# Side-chain changes in a minibinder for probable prefoldin subunit 4

The target is probable prefoldin subunit 4, from Endopterygota.

Target sequence: MAAKVASGTNKVFQNHDDVHISFEDQQRINRFAKHNARMDDFKAELETKRNELKSLEEALEEIELFDEDEDIPFLVGEVFLSHKLEKTQDMLKETKEQVLKEIAGVEAKAKVIKAEMDELKAHLYQRFGSNISLEAED

Starting binder sequence: DDDDDDDDDDEEEEVAMGEMTAKLFGLPVDDENPEAWAKVYVLIQEKGENGFTLSELRELYEEVLEEQ

This is the structural model for those sequences.
Amino acid sequence: MAAKVASGTNKVFQNHDDVHISFEDQQRINRFAKHNARMDDFKAELETKRNELKSLEEALEEIELFDEDEDIPFLVGEVFLSHKLEKTQDMLKETKEQVLKEIAGVEAKAKVIKAEMDELKAHLYQRFGSNISLEAED
Amino acid sequence: DDDDDDDDDDEEEEVAMGEMTAKLFGLPVDDENPEAWAKVYVLIQEKGENGFTLSELRELYEEVLEEQ
Repeated sequence: MAAKVASGTNKVFQNHDDVHISFEDQQRINRFAKHNARMDDFKAELETKRNELKSLEEALEEIELFDEDEDIPFLVGEVFLSHKLEKTQDMLKETKEQVLKEIAGVEAKAKVIKAEMDELKAHLYQRFGSNISLEAED
Repeated sequence: DDDDDDDDDDEEEEVAMGEMTAKLFGLPVDDENPEAWAKVYVLIQEKGENGFTLSELRELYEEVLEEQ
């Protein structure tokens, strides 16, 4: 008699627990989770590089206040080198271009992973319906 | 997929997979005990080719939480 379980606080009989999670479903969930963790790593890396980019842009704006003839210390590795305004601007712009290239590379990798995550998400929604919730980044 | 298991950090991956599984099916997530998710994941993997049902997942999850 099913009434015994239905009268309790446990709703096992009233759940649609007959949904079978197959080996292929497990593999998709596992792949999605691994990709999600990788996306978190990419986001942290991108945030770091975007902060570097912002610092470079601020530096470029600030050195515009210098005269052409002023020596501007520029950090190269752990050593400061002094250069005139134009050379310092060129060095900062080259560094900025390198950081932008690195950002584009990380973004390209993240885009591939995001596309795979979107495909996996679509399969999981088809299998399990609208009752599932995935915390993918927007 | 060669990218999945290069360095054999199984516990971190198992935590992530278990957490994702719990979130996917609306199970409560206990952030204070991330190792519980690794245990859930291992138990799910032992089902292997047979798979499991949502009821079985809930029972495994509750059992792991009681051990904590």

Every structure and outcome here comes from a computational prediction, and none has been measured in an experiment.

## K23R

Q: What happens when K23R replaces lysine with arginine in the binder's first helix?

A: The mutant ranks about level with the starting design, which remains the baseline. Both residues only brush the target's S133, so exchanging one positive side chain for another alters little.

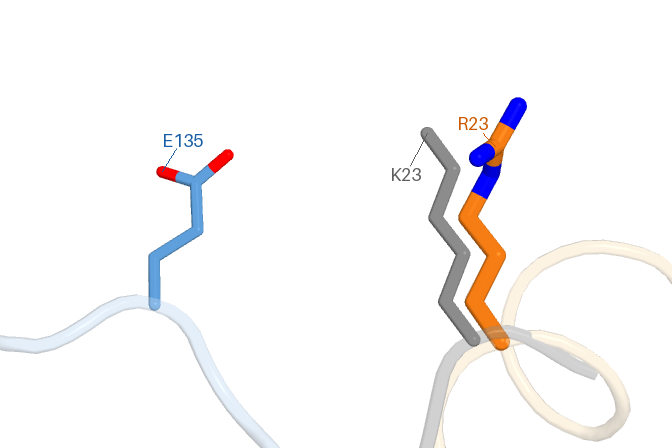
K23R near target E135, with the old side chain in gray, the new one in orange and the target in blue. Only one of the repeated predictions is pictured each time, with dashes for its possible hydrogen bonds; the text goes by what most predictions agree on, which may be fewer bonds.

## E13R

Q: Does reversing a charge in the first helix with E13R matter?

A: Predicted affinity hardly moves, and the baseline stays. The glutamate grazes target K34, while arginine finds no steady partner. Elsewhere, binder L54 gains contact with target V19, and binder I44 loses contact with target Q26.

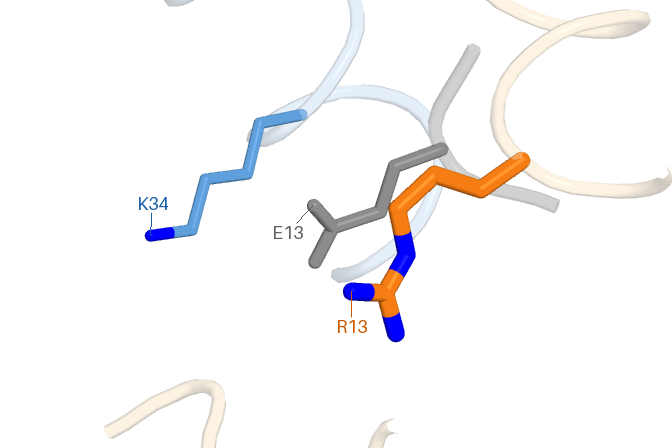
E13R, shown with target K34.

## F25L, N50A and R58L

Q: How do F25L in the first helix, N50A in a loop and R58L in the third helix fare together?

A: They roughly tie with the baseline and are not kept. Binder L25 still meets target I21 and I29, but lacks the ring's reach to F128 and I132. Binder A50 loses a backbone hydrogen bond to target H20, and position 58 has no steady contact either way. New packing between binder E49 and target F23 may offset some losses.

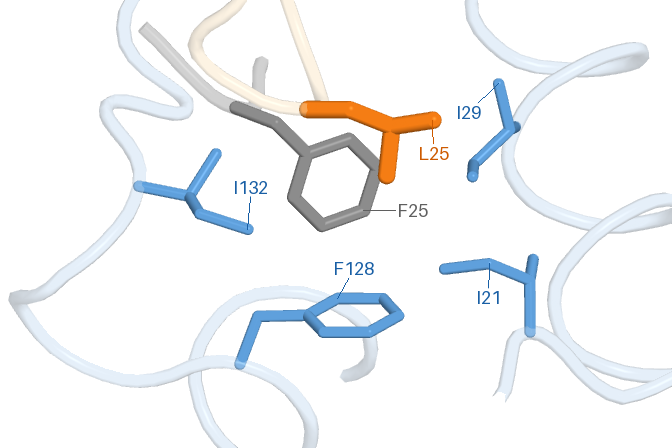
F25L among target I21, I29, F128 and I132.

## D5E

Q: What does D5E do in the binder's acidic N-terminal tail?

A: The ranking is essentially unchanged, so D5 stays. Glutamate adds length while keeping the charge, and neither residue holds a steady contact with the target.

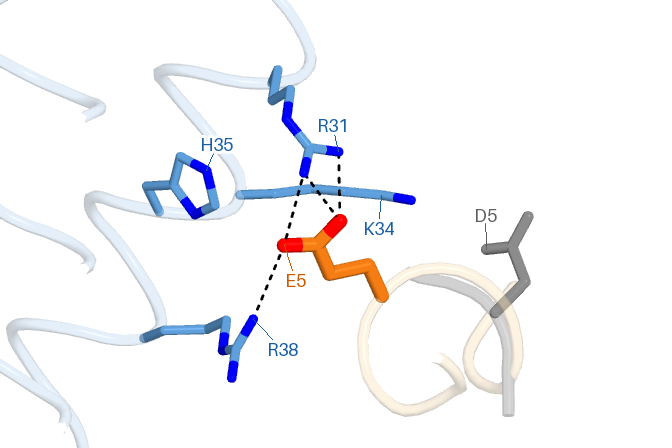
D5E, with the old binder overlaid on the new pose, alongside target R31, K34, H35 and R38.

## F52M

Q: What if F52M puts a flexible chain in place of a ring, in the loop before the third helix?

A: It is expected neither to help nor to hurt, and the baseline stands. Methionine gives up packing against target I21 and Q26 but preserves the backbone-to-backbone hydrogen bond with I21. That bond needs no ring, which may explain the tolerance.

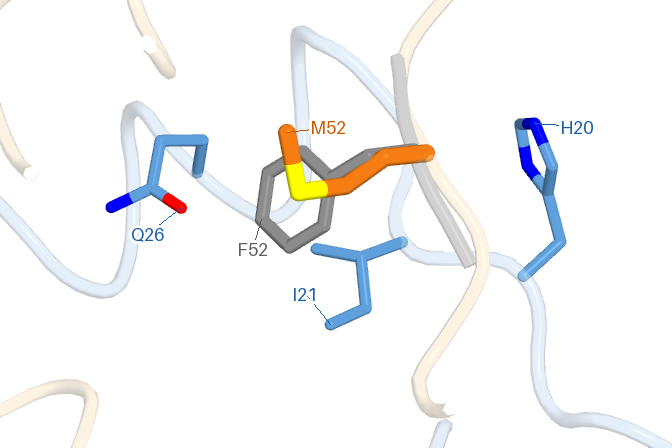
F52M beside target H20, I21 and Q26.

## D4Y, D5S and F25Q

Q: What comes of combining D4Y and D5S in the tail with F25Q in the first helix?

A: This mutant ranks lower and is dropped. It cannot be placed on the target with confidence, so its contacts are unknown. Binder F25 had nestled among target I21, I29, F128 and I132, an oily patch ill suited to polar glutamine. That is a plausible cause, though the tail changes cannot be excluded.

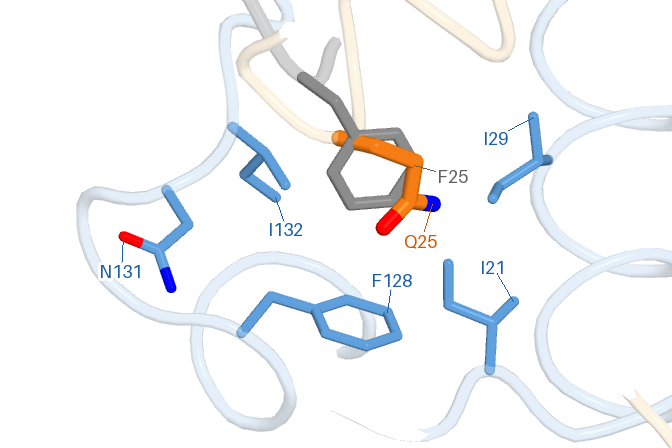
F25Q with target I21, I29, F128, N131 and I132.

## F52V

Q: How does the loop take a small, branched side chain, F52V?

A: The prediction is about even, and F52 stays. Valine retains both the backbone bond and the packing with target I21, though it falls short of Q26. As with methionine, the ring appears dispensable while the backbone pairing holds.

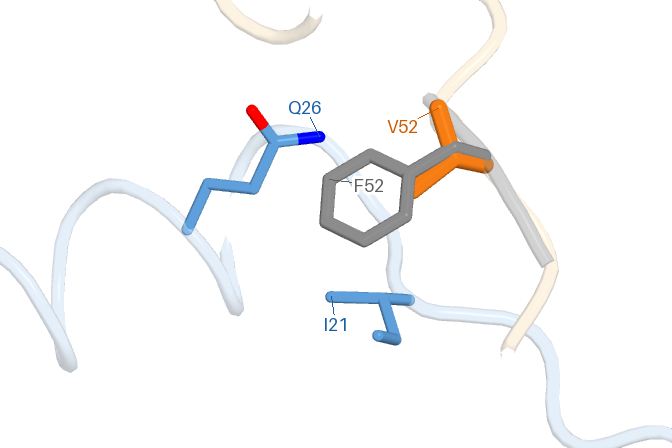
F52V next to target I21 and Q26.

## E49I

Q: Does E49I, from acidic to hydrophobic in the same loop, make a difference?

A: No real difference is predicted, and the change is left out. Isoleucine only skims target F23, as glutamate did. A hydrophobic side chain probably gains little without close packing.

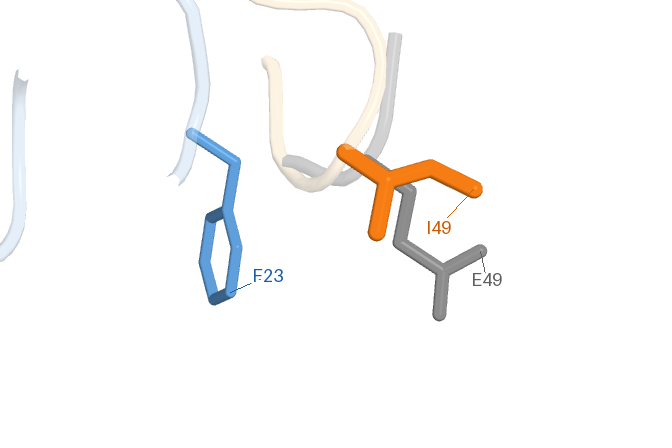
E49I, shown with target F23.

## A16I

Q: What follows when A16I enlarges a side chain in the first helix?

A: Predicted affinity increases, and this mutant becomes the baseline. Alanine scarcely reaches target A33, whereas isoleucine rests against both A33 and A37, a turn apart on the target's helix. Those small alanines seem to leave room for a larger hydrophobic partner to cover them.

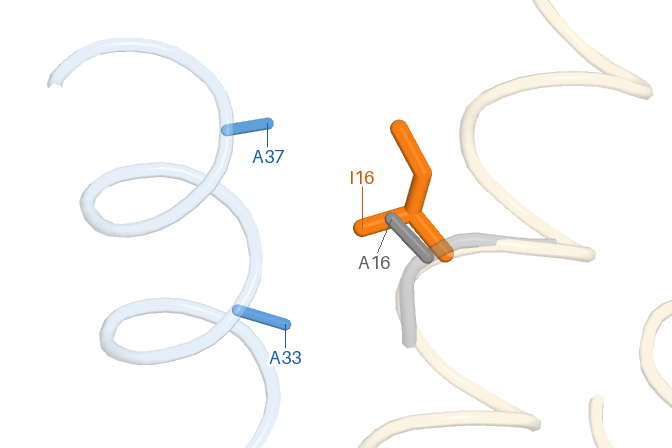
A16I facing target A33 and A37.

## L54Q

Q: With I16 in place, what is the effect of the polar change L54Q in the third helix?

A: It ranks alongside the baseline and is not adopted. Both residues form a backbone-to-backbone hydrogen bond with target V19, so the main chain appears to do the important work here.

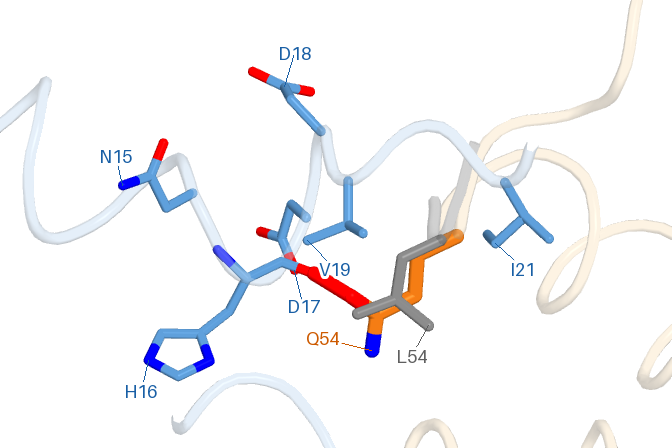
L54Q with target N15, H16, D17, D18, V19 and I21.

## M17Q

Q: How does M17Q, a polar replacement of similar length, fare in the first helix?

A: The change is expected to hurt, so M17 stays. Methionine lies against target N30 and K34, while glutamine keeps only N30. Binder E13 picks up packing with K34, apparently without making up the difference. The likely lesson is that even polar target residues offer carbon surfaces that suit a hydrophobic neighbor.

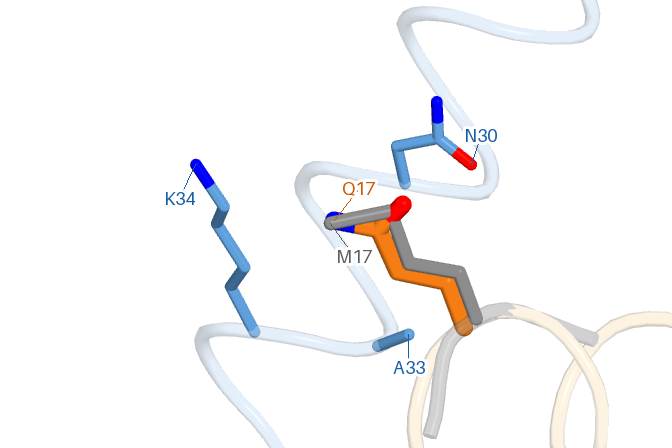
M17Q opposite target N30, A33 and K34.

## K23S, L24W and L54F

Q: What do K23S and L24W in the first helix do together with L54F in the third?

A: The mutant comes out behind in the prediction and is set aside. Binder S23 has no steady contact. Binder W24 gains target F32 and A33 but loses I132, and binder F54 adds packing with target V19, I21 and N131.

However, the binder shifts: its E13 loses a salt bridge to target K34, its I16 leaves target A37, and its M20 leaves target F32. The larger rings may displace useful contacts, although no single change is isolated.

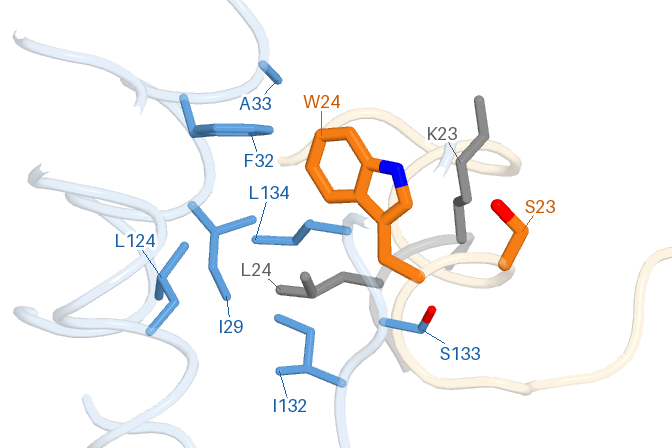
L24W and K23S with target I29, F32, A33, L124, I132, S133 and L134.

## Q45R

Q: What does adding a positive charge to the second helix with Q45R do?

A: It ranks higher, and R45 joins I16 in the baseline. The contacts do not explain why. Glutamine lightly touches target Q26 and N30, arginine only grazes Q26, and binder I44 loses its packing there.

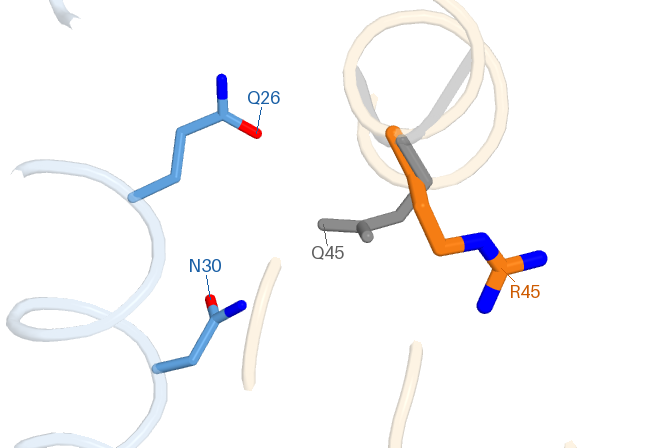
Q45R near target Q26 and N30.

## K23R, N50G and F52Y

Q: How does K23R combine with the loop changes N50G and F52Y?

A: Predicted affinity decreases, and the baseline holds. Binder Y52 and T21 gain hydrogen bonds to target Q26, but binder G50 loses the backbone bond to target H20, and R23 has no steady partner. The binder also shifts, pulling its I16 off target A33 and A37 and its M20 off target F32.

The mutant containing N50A lost the same H20 bond and held level, so that loss alone is a poor explanation. Glycine's flexibility may contribute.

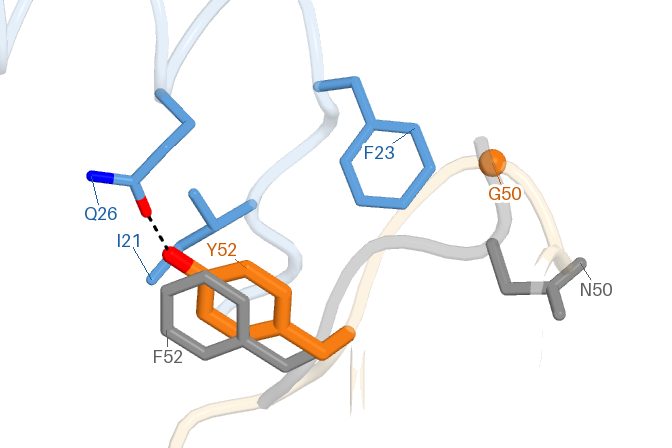
F52Y and N50G with target I21, F23 and Q26.

## M17Y, K23R and F52Y

Q: How do K23R and F52Y combine with M17Y in the first helix?

A: This mutant comes out ahead in the prediction, and all three changes enter the baseline. Binder Y17 keeps target N30 and trades K34 for A33. Binder Y52 preserves the old ring's contacts, and its hydroxyl allows a hydrogen bond to target Q26. That glutamine also gains a bond from binder T21 and packing from binder Y41. Binder R23 only brushes target S133, and I16 slips off target A37.

K23R and F52Y also appeared in the previous mutant, so the difference lies in adding Y17, keeping N50, or both.

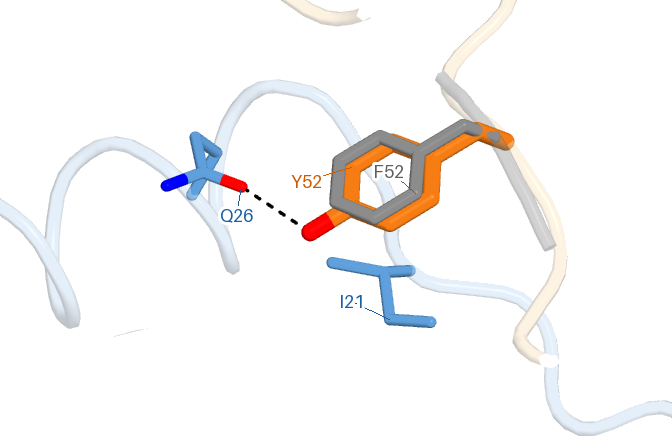
F52Y beside target I21 and Q26.

## M20Q, Y41R and S55N

Q: What happens with a change in each helix, M20Q, Y41R and S55N?

A: The mutant ranks far lower and is discarded. Binder M20 spanned target F32, A33 and N36, whereas glutamine holds only A33. Binder R41 loses tyrosine's packing with target Q26 and N30, along with its hydrogen bond to N30. Binder N55 keeps the bonds to target D18 and adds packing, while the binder as a whole shifts. The losses at positions 20 and 41 are the likelier causes, but their shares cannot be separated.

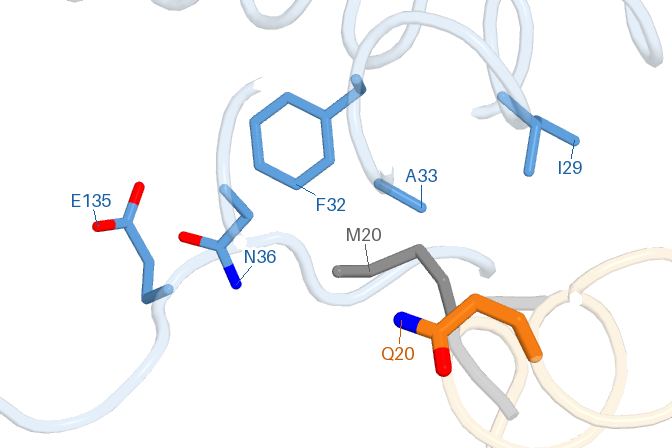
M20Q with target I29, F32, A33, N36 and E135.

## Y17S

Q: What if Y17S keeps a hydroxyl in the first helix but removes the ring?

A: Predicted affinity decreases sharply, so Y17 stays. Serine still meets target N30 but no longer covers A33. Nearby, binder M20 loses target F32 and N36, and binder L24 loses target I29, though binder F25 gains some packing. Together with M17Q, this suggests that position 17 needs a substantial nonpolar surface, perhaps also to keep its neighbors seated.

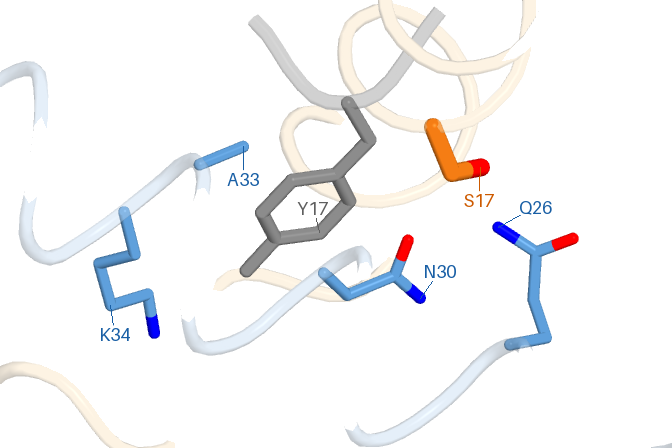
Y17S opposite target Q26, N30, A33 and K34.

## The resulting design and what the target wants

The best design carries A16I, M17Y, K23R, Q45R and F52Y. It ranks far higher than the start, and its interface is predicted with confidence.

Final binder sequence: DDDDDDDDDDEEEEVIYGEMTARLFGLPVDDENPEAWAKVYVLIREKGENGYTLSELRELYEEVLEEQ

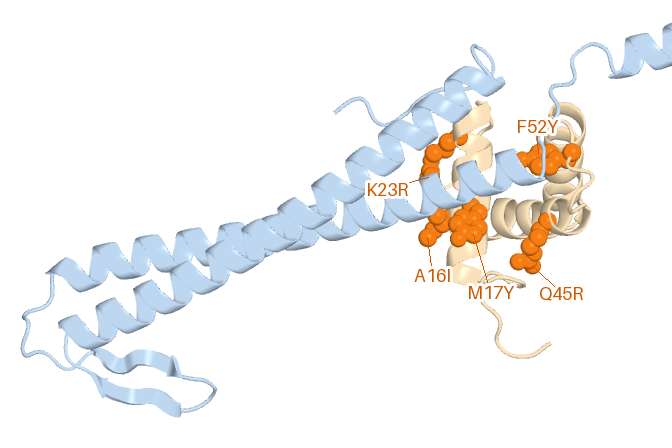
The whole final complex, with the target in pale blue, the binder in pale orange and side chains that differ from the start as orange spheres.

The predictions favor a hydrophobic face on the binder's first helix. Isoleucine suits position 16, over target A33, and a large, mostly nonpolar residue such as tyrosine suits position 17, across target N30 and A33. Binder M20 covers target F32, A33 and N36, binder L24 meets target I29, and binder F25 sits against target I21, F128 and I132. Evidence for those three comes from contacts and combined changes, with leucine tolerated at 25.

Polar contacts surround this face in the model. Binder T21 and Y52 bond to target Q26, binder Y41 bonds to target N30, and binder E13 pairs with target K34. Arginine is favored at binder position 45 for reasons that remain unclear. Binder positions 52 and 54 pair through their backbones with target I21 and V19 and accept varied side chains.

The predictions argue most directly against serine or glutamine at binder position 17. More tentatively, they disfavor glutamine at 20 or 25, arginine at 41, glycine at 50, and bulky rings at 24 and 54 together. New contacts appear to be a poor trade when they pull the binder's first helix out of place.